# Designing a minibinder against a Methanocella universal stress protein

Target, a putative universal stress protein from Methanocella: MSNKIQIATDGSKYSQMAVDYGISMAKKLGASVIALYVVNLKSLEMYALGHHDDIGGYTGADAALKADGEKALAYVSSKCREAGVGVSTRMVRGYPSEEIIKLASSEGVDMIVVGNLGKTGLEHLLLGSVSEAIVKKAPCPVLVVRGSI

Starting binder, 80 residues: MKKKKEKKTLVAKIKIVGNLVIVKAYEKPEDDEEWIEALEVEFSTNDKELLESMTELIAEEAIKHVKIEADKVIFEFSFN

Predicted complex (target, then binder):
Amino acid sequence: MSNKIQIATDGSKYSQMAVDYGISMAKKLGASVIALYVVNLKSLEMYALGHHDDIGGYTGADAALKADGEKALAYVSSKCREAGVGVSTRMVRGYPSEEIIKLASSEGVDMIVVGNLGKTGLEHLLLGSVSEAIVKKAPCPVLVVRGSI
Amino acid sequence: MKKKKEKKTLVAKIKIVGNLVIVKAYEKPEDDEEWIEALEVEFSTNDKELLESMTELIAEEAIKHVKIEADKVIFEFSFN
Repeated sequence: MSNKIQIATDGSKYSQMAVDYGISMAKKLGASVIALYVVNLKSLEMYALGHHDDIGGYTGADAALKADGEKALAYVSSKCREAGVGVSTRMVRGYPSEEIIKLASSEGVDMIVVGNLGKTGLEHLLLGSVSEAIVKKAPCPVLVVRGSI
Repeated sequence: MKKKKEKKTLVAKIKIVGNLVIVKAYEKPEDDEEWIEALEVEFSTNDKELLESMTELIAEEAIKHVKIEADKVIFEFSFN
């Protein structure tokens, strides 16, 4: 019987609590991990509106978010390796709640792990409304992890 | 005048309501200040057997991930 846990990360310190918790849980359950980073199109849209930049400014923001995603997924892969937990990674562009639910359905995951990153208002952080949407619409159990730092 | 030694207690408050387990881990200061929430974990499922089997595990893992040194850990359960 194989179990598959999806862990969504935005690369922030706040999401790392959810990642660490989720990996520890995956180990105890004998599950493998699918790590997901969503390049948040809303963040790119807000940047474009705020700066009125040409294509160069928008392309730079997209590249920076992708680079952040690569670092975030590398963190998850490294921690899974240390714990002896099987891992695969995914990076997609879109809106976090939609892409998290979509991947969970298409991969048939047994559980989704997400964080809620407090009240800072940073655009790359998972918001409380995002986690509520996931809990309501997910095709599987959902574990929401929130911490103070 | 002697400094009081800091004694930290963690409490995991576990609430089970319908299809939801909520675990809140708090630090209790020695001087009767309000509890400080360090970590919250919510687990949502329509599978009651899974909810029940996961509850204690979720609470134990929450305490481990608080990242606060503690002398004492208390688990408090409430049910609806």

The site has two parts. The binder's third strand pairs with the target strand running from Val142 to Ser148, while the binder's first helix lies against a target helix bearing Tyr21, Ser24, Met25, Lys28 and Leu29. All structures and outcomes here are model predictions rather than experimental results.

Each design changes the template, the best binder so far, and is compared with it.

## The strand's side chains and the adjoining helix

Problem: What happens on changing phenylalanine 43 to tyrosine in the strand, with glutamate 61 to arginine and lysine 64 to histidine in the helix?

Solution: The modelled interaction gets much weaker, and no reliable pose emerges. Phe43 packs against target Met111, Pro141 and Leu143, while Glu61 forms a salt bridge with target Lys28, near Lys64. A buried hydroxyl or an arginine facing Lys28 could be responsible.

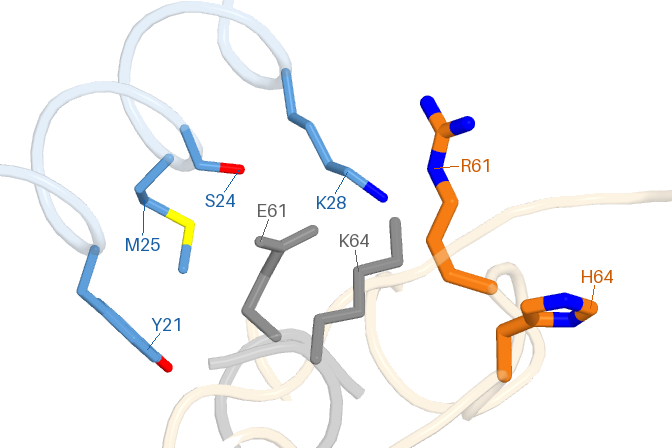
Glutamate 61 to arginine and lysine 64 to histidine, overlaid on the template's pose, with old side chains gray, new ones orange, and target Tyr21, Ser24, Met25 and Lys28 blue. Here and below, any dashes link polar atoms that lie close in one sampled model; the text follows the consensus of the predictions, so the two can differ.

Problem: How does the strand respond to changing valine 41 to tyrosine?

Solution: This is predicted to destabilize the complex greatly, leaving its arrangement uncertain. Val41 fits against target Tyr21, Leu143 and Val145, probably with too little room for a ring.

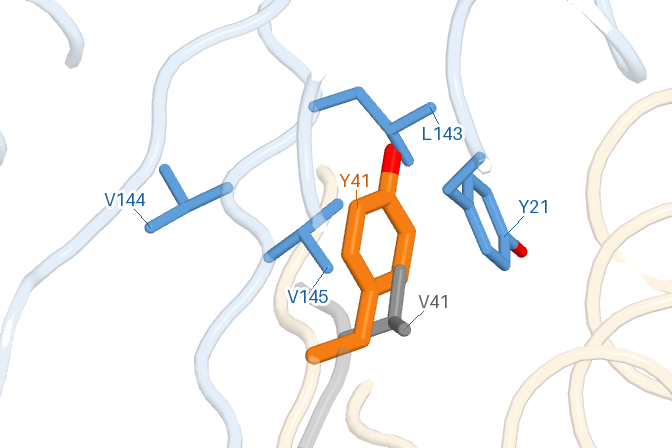
Valine 41 to tyrosine, overlaid on the template's pose near target Tyr21, Leu143 and Val145.

Problem: What about phenylalanine 43 to methionine?

Solution: The modelled interaction gets weaker. Met43 still reaches target Leu143 but loses Met111 and Pro141, and binder Leu39 leaves target Met17. A flexible chain apparently fills this patch less well than a flat ring.

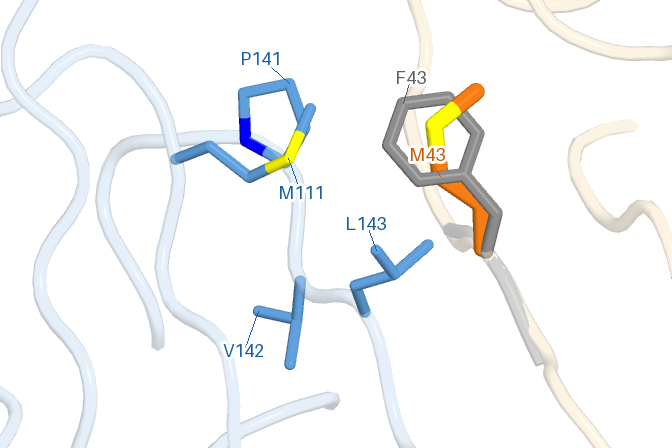
Phenylalanine 43 to methionine, with target Met111, Pro141 and Leu143.

Problem: And phenylalanine 43 to valine?

Solution: A large destabilization is predicted, with no dependable pose. Valine suits strands, but is probably too short to span the patch that phenylalanine covers.

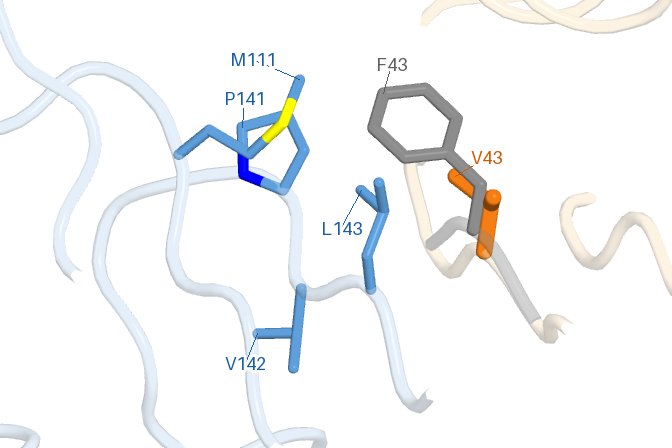
Phenylalanine 43 to valine, with target Met111, Pro141 and Leu143.

## The strand's edge and the helix face

Problem: At the start of the paired strand, what does changing glutamate 37 to leucine do?

Solution: The modelled interaction gets stronger, and this design becomes the template. The contacts do not explain why. Glu37 hydrogen-bonds through its backbone to target Ser148, which Leu37 only grazes. Binder Leu39 also loses target Met17, and binder Lys67 its salt bridge with target Asp20.

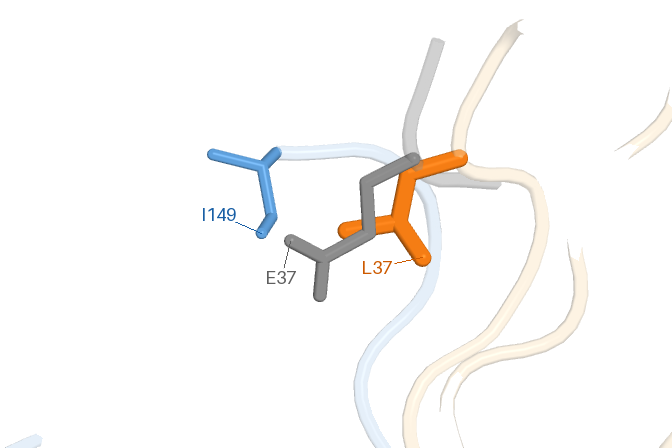
Glutamate 37 to leucine, beside target Ile149.

Problem: What follows from leucine 37 to isoleucine, combined with methionine 54 to leucine and lysine 64 to arginine in the helix?

Solution: The complex is predicted to be far less stable. Ile37 stays marginal, but Met54's packing on target Met25 and Leu29 gives way to faint contact with Leu29 and Met111. Arg64 brings positive charge near target Lys28, and binder His65 loses a hydrogen bond to target Asp20. Looser packing and repulsion may both contribute.

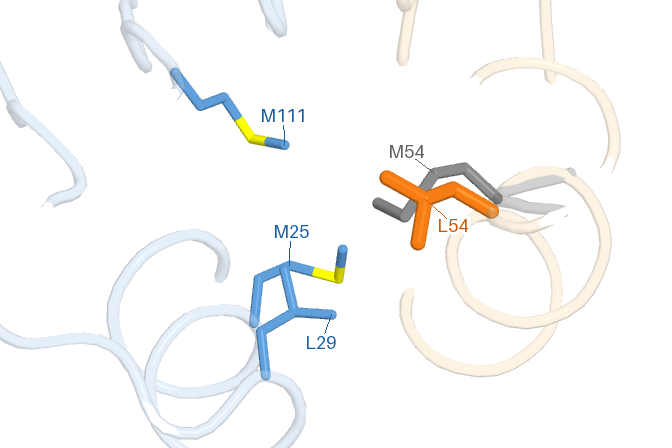
Methionine 54 to leucine, with target Met25, Leu29 and Met111.

Problem: How do glutamate 42 to phenylalanine, glutamate 61 to tryptophan and alanine 62 to tyrosine fare together?

Solution: The modelled interaction gets much weaker, and the binder has no trustworthy placement. The changes remove the salt bridges from Glu42 to target Arg146 and from Glu61 to target Lys28. Large rings at 61 and 62 may also crowd target Tyr21, which Ala62 just brushes.

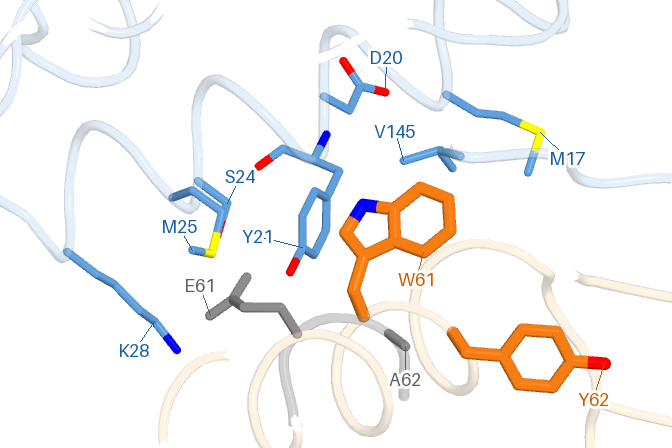
Glutamate 61 to tryptophan and alanine 62 to tyrosine, with target Tyr21, Ser24, Met25 and Lys28.

## The helix and its flanking contacts

Problem: What comes of changing glutamate 61 to asparagine, lysine 64 to glutamate and histidine 65 to methionine?

Solution: Together they are predicted to stabilize the complex, and all carry forward in the new template. Asn61 keeps Glu61's packing and its hydrogen bond to target Ser24, adding one to the backbone of target Tyr21. Glu64 takes over the salt bridge with target Lys28. Met65 gives up a hydrogen bond to target Asp20 but packs on Asp20, Tyr21 and Ser24.

Elsewhere, binder Leu39 and Leu57 gain target Met17 and Leu29 respectively, while binder Glu40 loses its salt bridge with target Arg146. The helix seems better matched in shape and charge, though no single change can be credited.

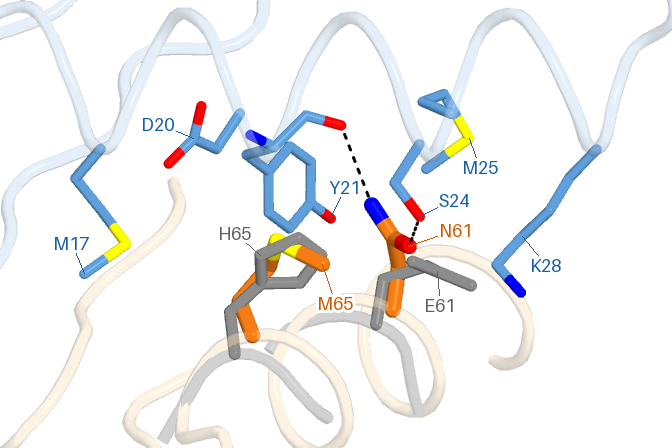
Glutamate 61 to asparagine and histidine 65 to methionine, with target Asp20, Tyr21, Ser24 and Lys28.

Problem: Where do leucine 37 to histidine, leucine 39 to methionine and asparagine 61 to phenylalanine lead?

Solution: They lead to a much weaker modelled interaction. His37 makes no lasting contact, and Met39 keeps target Tyr21 but loses Met17. Phe61 packs against the target helix without asparagine's hydrogen bonds, and the Glu64 salt bridge disappears. Packing alone may not replace these polar contacts.

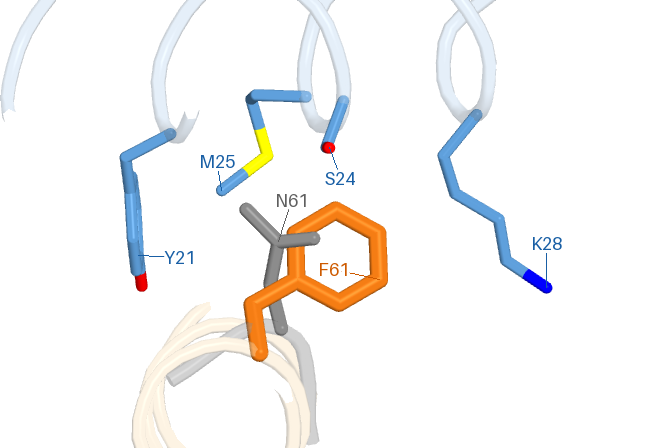
Asparagine 61 to phenylalanine, with target Tyr21, Ser24, Met25 and Lys28.

Problem: What is the effect of leucine 57 to isoleucine, within the helix?

Solution: Predicted stability is essentially unchanged, so the template stays. Ile57 keeps target Met25 and Lys28 but loses Leu29, while binder Glu40 regains its salt bridge with target Arg146. Either hydrophobic shape seems to fit.

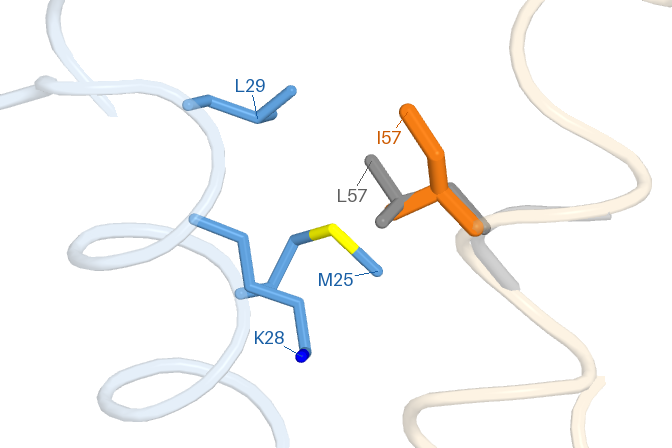
Leucine 57 to isoleucine, with target Met25, Lys28 and Leu29.

Problem: What results from glutamate 42 to leucine, alanine 62 to methionine and methionine 65 to glutamate?

Solution: These changes are predicted to destabilize the complex. Leu42 trades the salt bridge with target Arg146 for packing on Val144, and Met62 still hardly reaches target Tyr21. Glu65 hydrogen-bonds to target Ser24 but no longer packs on Asp20, whose like charge may repel it.

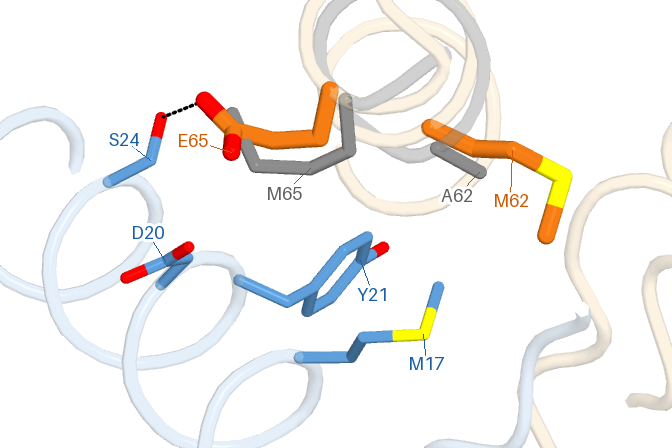
Methionine 65 to glutamate and alanine 62 to methionine, with target Asp20, Tyr21 and Ser24.

Problem: How does the helix take leucine 50 to valine, leucine 57 to glutamate and isoleucine 58 to arginine?

Solution: The modelled interaction weakens sharply, and no convincing pose remains. In the template, Leu50 rests on target Pro141, Leu57 on Met25, Lys28 and Leu29, and Ile58 on Leu143. Burying charges on this largely hydrophobic surface is probably costly.

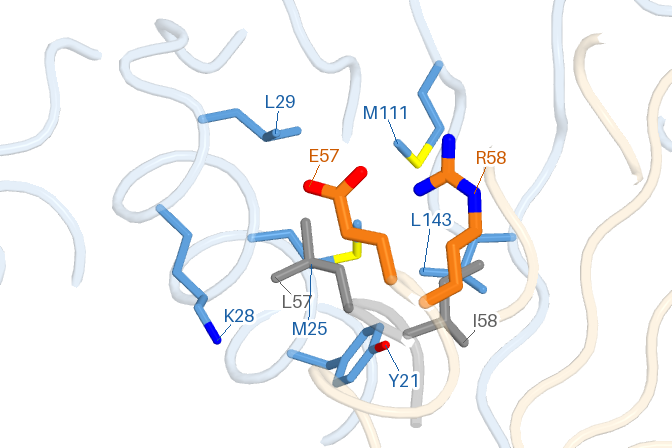
Isoleucine 58 to arginine and leucine 57 to glutamate, with target Met25, Leu29 and Leu143.

## Both faces of the paired strand

Problem: What happens with leucine 39 to phenylalanine, glutamate 42 to valine and leucine 57 to isoleucine?

Solution: The modelled interaction holds about level, and the template is kept. Phe39 adds target Val145 to Met17 and Tyr21, while Val42 exchanges its salt bridge for packing on target Leu126. Ile57 again loses target Leu29, and binder Met54 loses target Met25. Gains and losses may cancel.

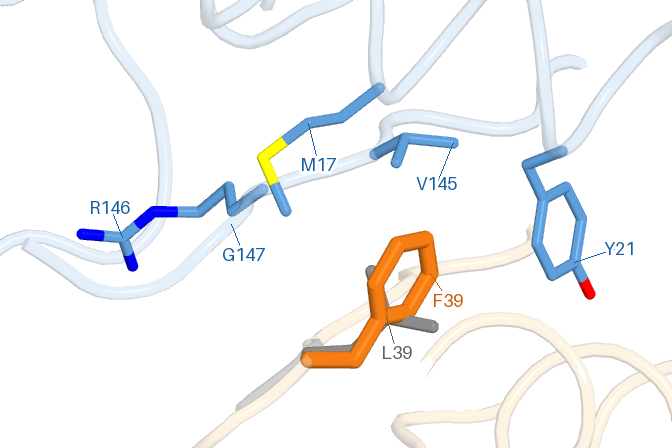
Leucine 39 to phenylalanine, with target Met17, Tyr21 and Val145.

Problem: What do glutamate 40 to aspartate, methionine 54 to glutamate and alanine 62 to aspartate do?

Solution: They are predicted to destabilize the complex severely, and its geometry becomes uncertain. Glu40 pairs through its backbone with target Arg146, and aspartate is generally less suited to strands. Charge may also be unwelcome where Met54 meets target Met25 and Leu29, or where Ala62 approaches Tyr21.

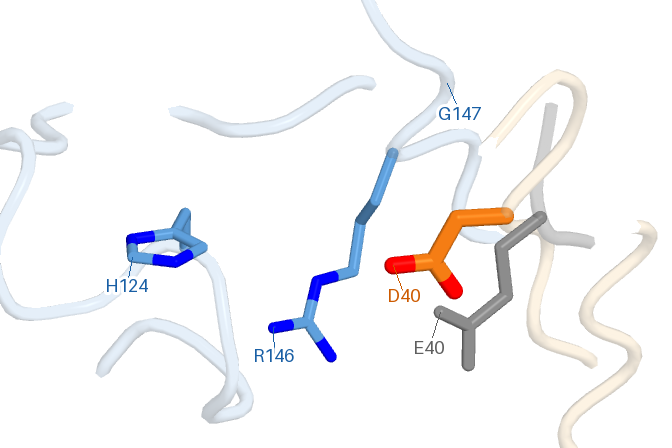
Glutamate 40 to aspartate, with target His124, Arg146 and Gly147.

Problem: How about glutamate 40 to asparagine, glutamate 42 to serine and methionine 54 to tyrosine?

Solution: Little changes in the modelled interaction, and the template stands. Both strand positions keep their backbone hydrogen bonds. Ser42 loses the salt bridge with target Arg146, but Asn40 packs against that arginine and adds a hydrogen bond. Tyr54 retains target Leu29 and swaps Met25 for Met111, suggesting room for a ring.

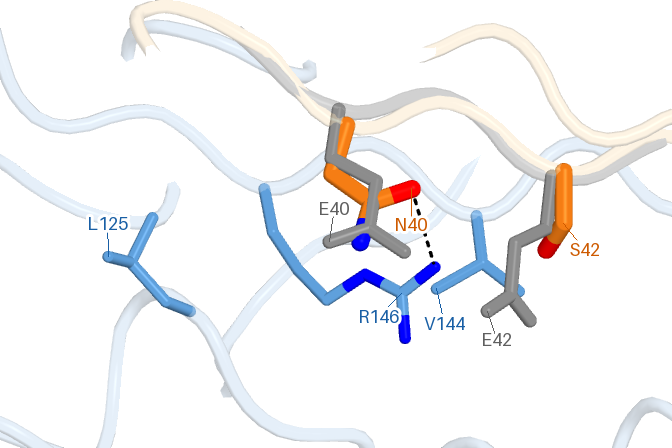
Glutamate 42 to serine and glutamate 40 to asparagine, with target Leu125, Val144 and Arg146.

Problem: What follows from leucine 39 to valine, valine 41 to isoleucine and glutamate 42 to isoleucine?

Solution: Predicted stability stays much the same, so none is adopted. Val39 keeps target Met17 but loses Tyr21, and Ile41 packs as valine does. Ile42 meets target Leu126 and Leu127, while binder Glu40 takes up the salt bridge with target Arg146. These branched side chains generally suit strands.

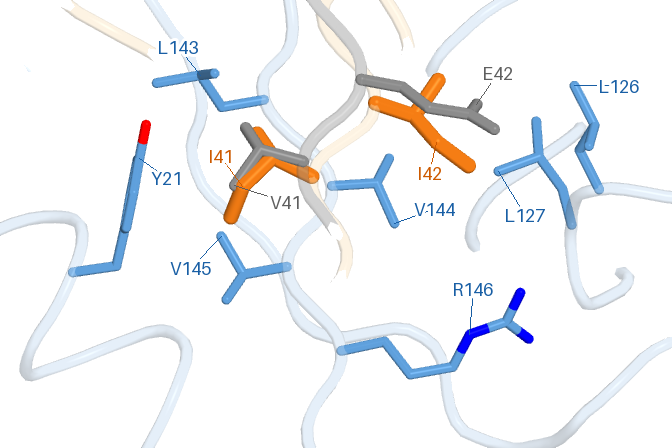
Glutamate 42 to isoleucine and valine 41 to isoleucine, with target Tyr21, Leu126, Leu127 and Val145.

Problem: What does changing valine 41 to proline do?

Solution: The modelled interaction gets weaker. Pro41 keeps target Tyr21 but loses Val145, and binder Met54, Ile58 and Met65 lose target Met25, Leu143 and Ser24 respectively. Proline's constrained backbone may distort the strand and shift the helix.

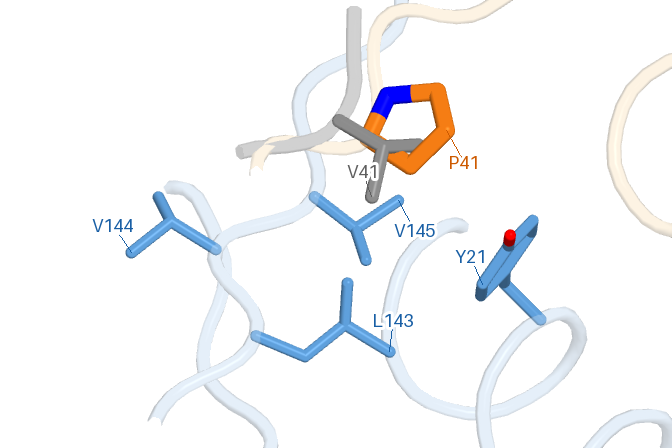
Valine 41 to proline, with target Tyr21, Leu143 and Val145.

Problem: What is the outcome of glutamate 40 to lysine, serine 44 to aspartate and asparagine 61 to aspartate?

Solution: A major destabilization is predicted, without a credible pose. Lys40 would face the like charge of target Arg146, and Asp44 might disturb backbone pairing with target Val142. Asp61 lacks the amide that presumably donates a hydrogen bond to target Tyr21's backbone. Their separate effects are unknown.

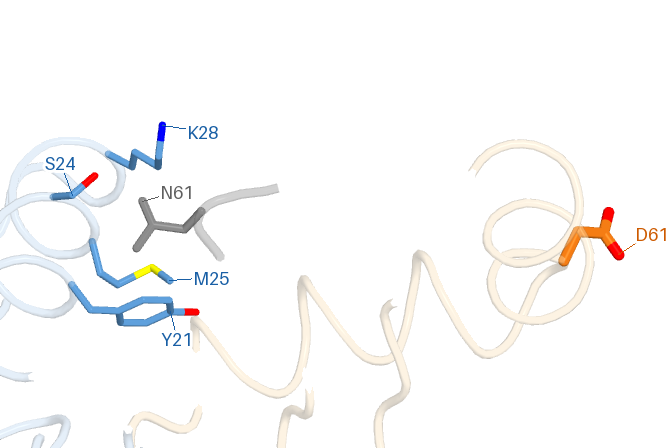
Asparagine 61 to aspartate, overlaid on the template's pose near target Tyr21, Ser24, Met25 and Lys28.

## The whole interface

The best design carries Leu37, Asn61, Glu64 and Met65. Its interface is modelled with confidence, and it is predicted to form a more stable complex than the starting binder.

Final binder: MKKKKEKKTLVAKIKIVGNLVIVKAYEKPEDDEEWILALEVEFSTNDKELLESMTELIAENAIEMVKIEADKVIFEFSFN

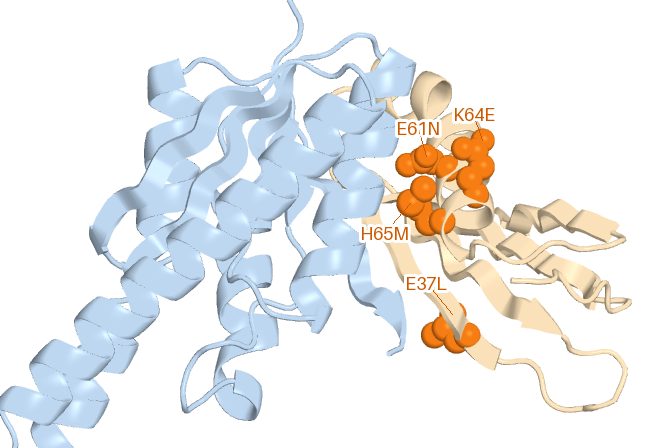
The final complex, with the target pale blue, the binder pale orange, and side chains that differ from the start as orange spheres.

Along the binder's strand, the predictions favor backbone pairing from positions 38, 40, 42 and 44 to target Ser148, Arg146, Val144 and Val142. Between these, they favor a hydrophobic residue at 39, valine or isoleucine at 41, and phenylalanine at 43. Position 42 is more permissive, accepting valine, isoleucine or serine alongside other changes. Leucine is preferred to glutamate at 37, for reasons the contacts leave open.

On the binder's helix, they favor hydrophobic side chains at 50, 54, 57 and 58, covering target Pro141, Met25, Leu29 and Leu143. Beyond these, the preferred combination is Asn61 hydrogen-bonding to target Tyr21 and Ser24, Glu64 pairing with Lys28, and Met65 packing beside Asp20, with alanine retained at 62.

The clearest things to avoid are tyrosine or proline at 41 and methionine or valine at 43. Designs with combined changes also argue, less directly, against charges on the hydrophobic helix face, large rings at 61 or 62, and positive side chains facing target Lys28 or Arg146.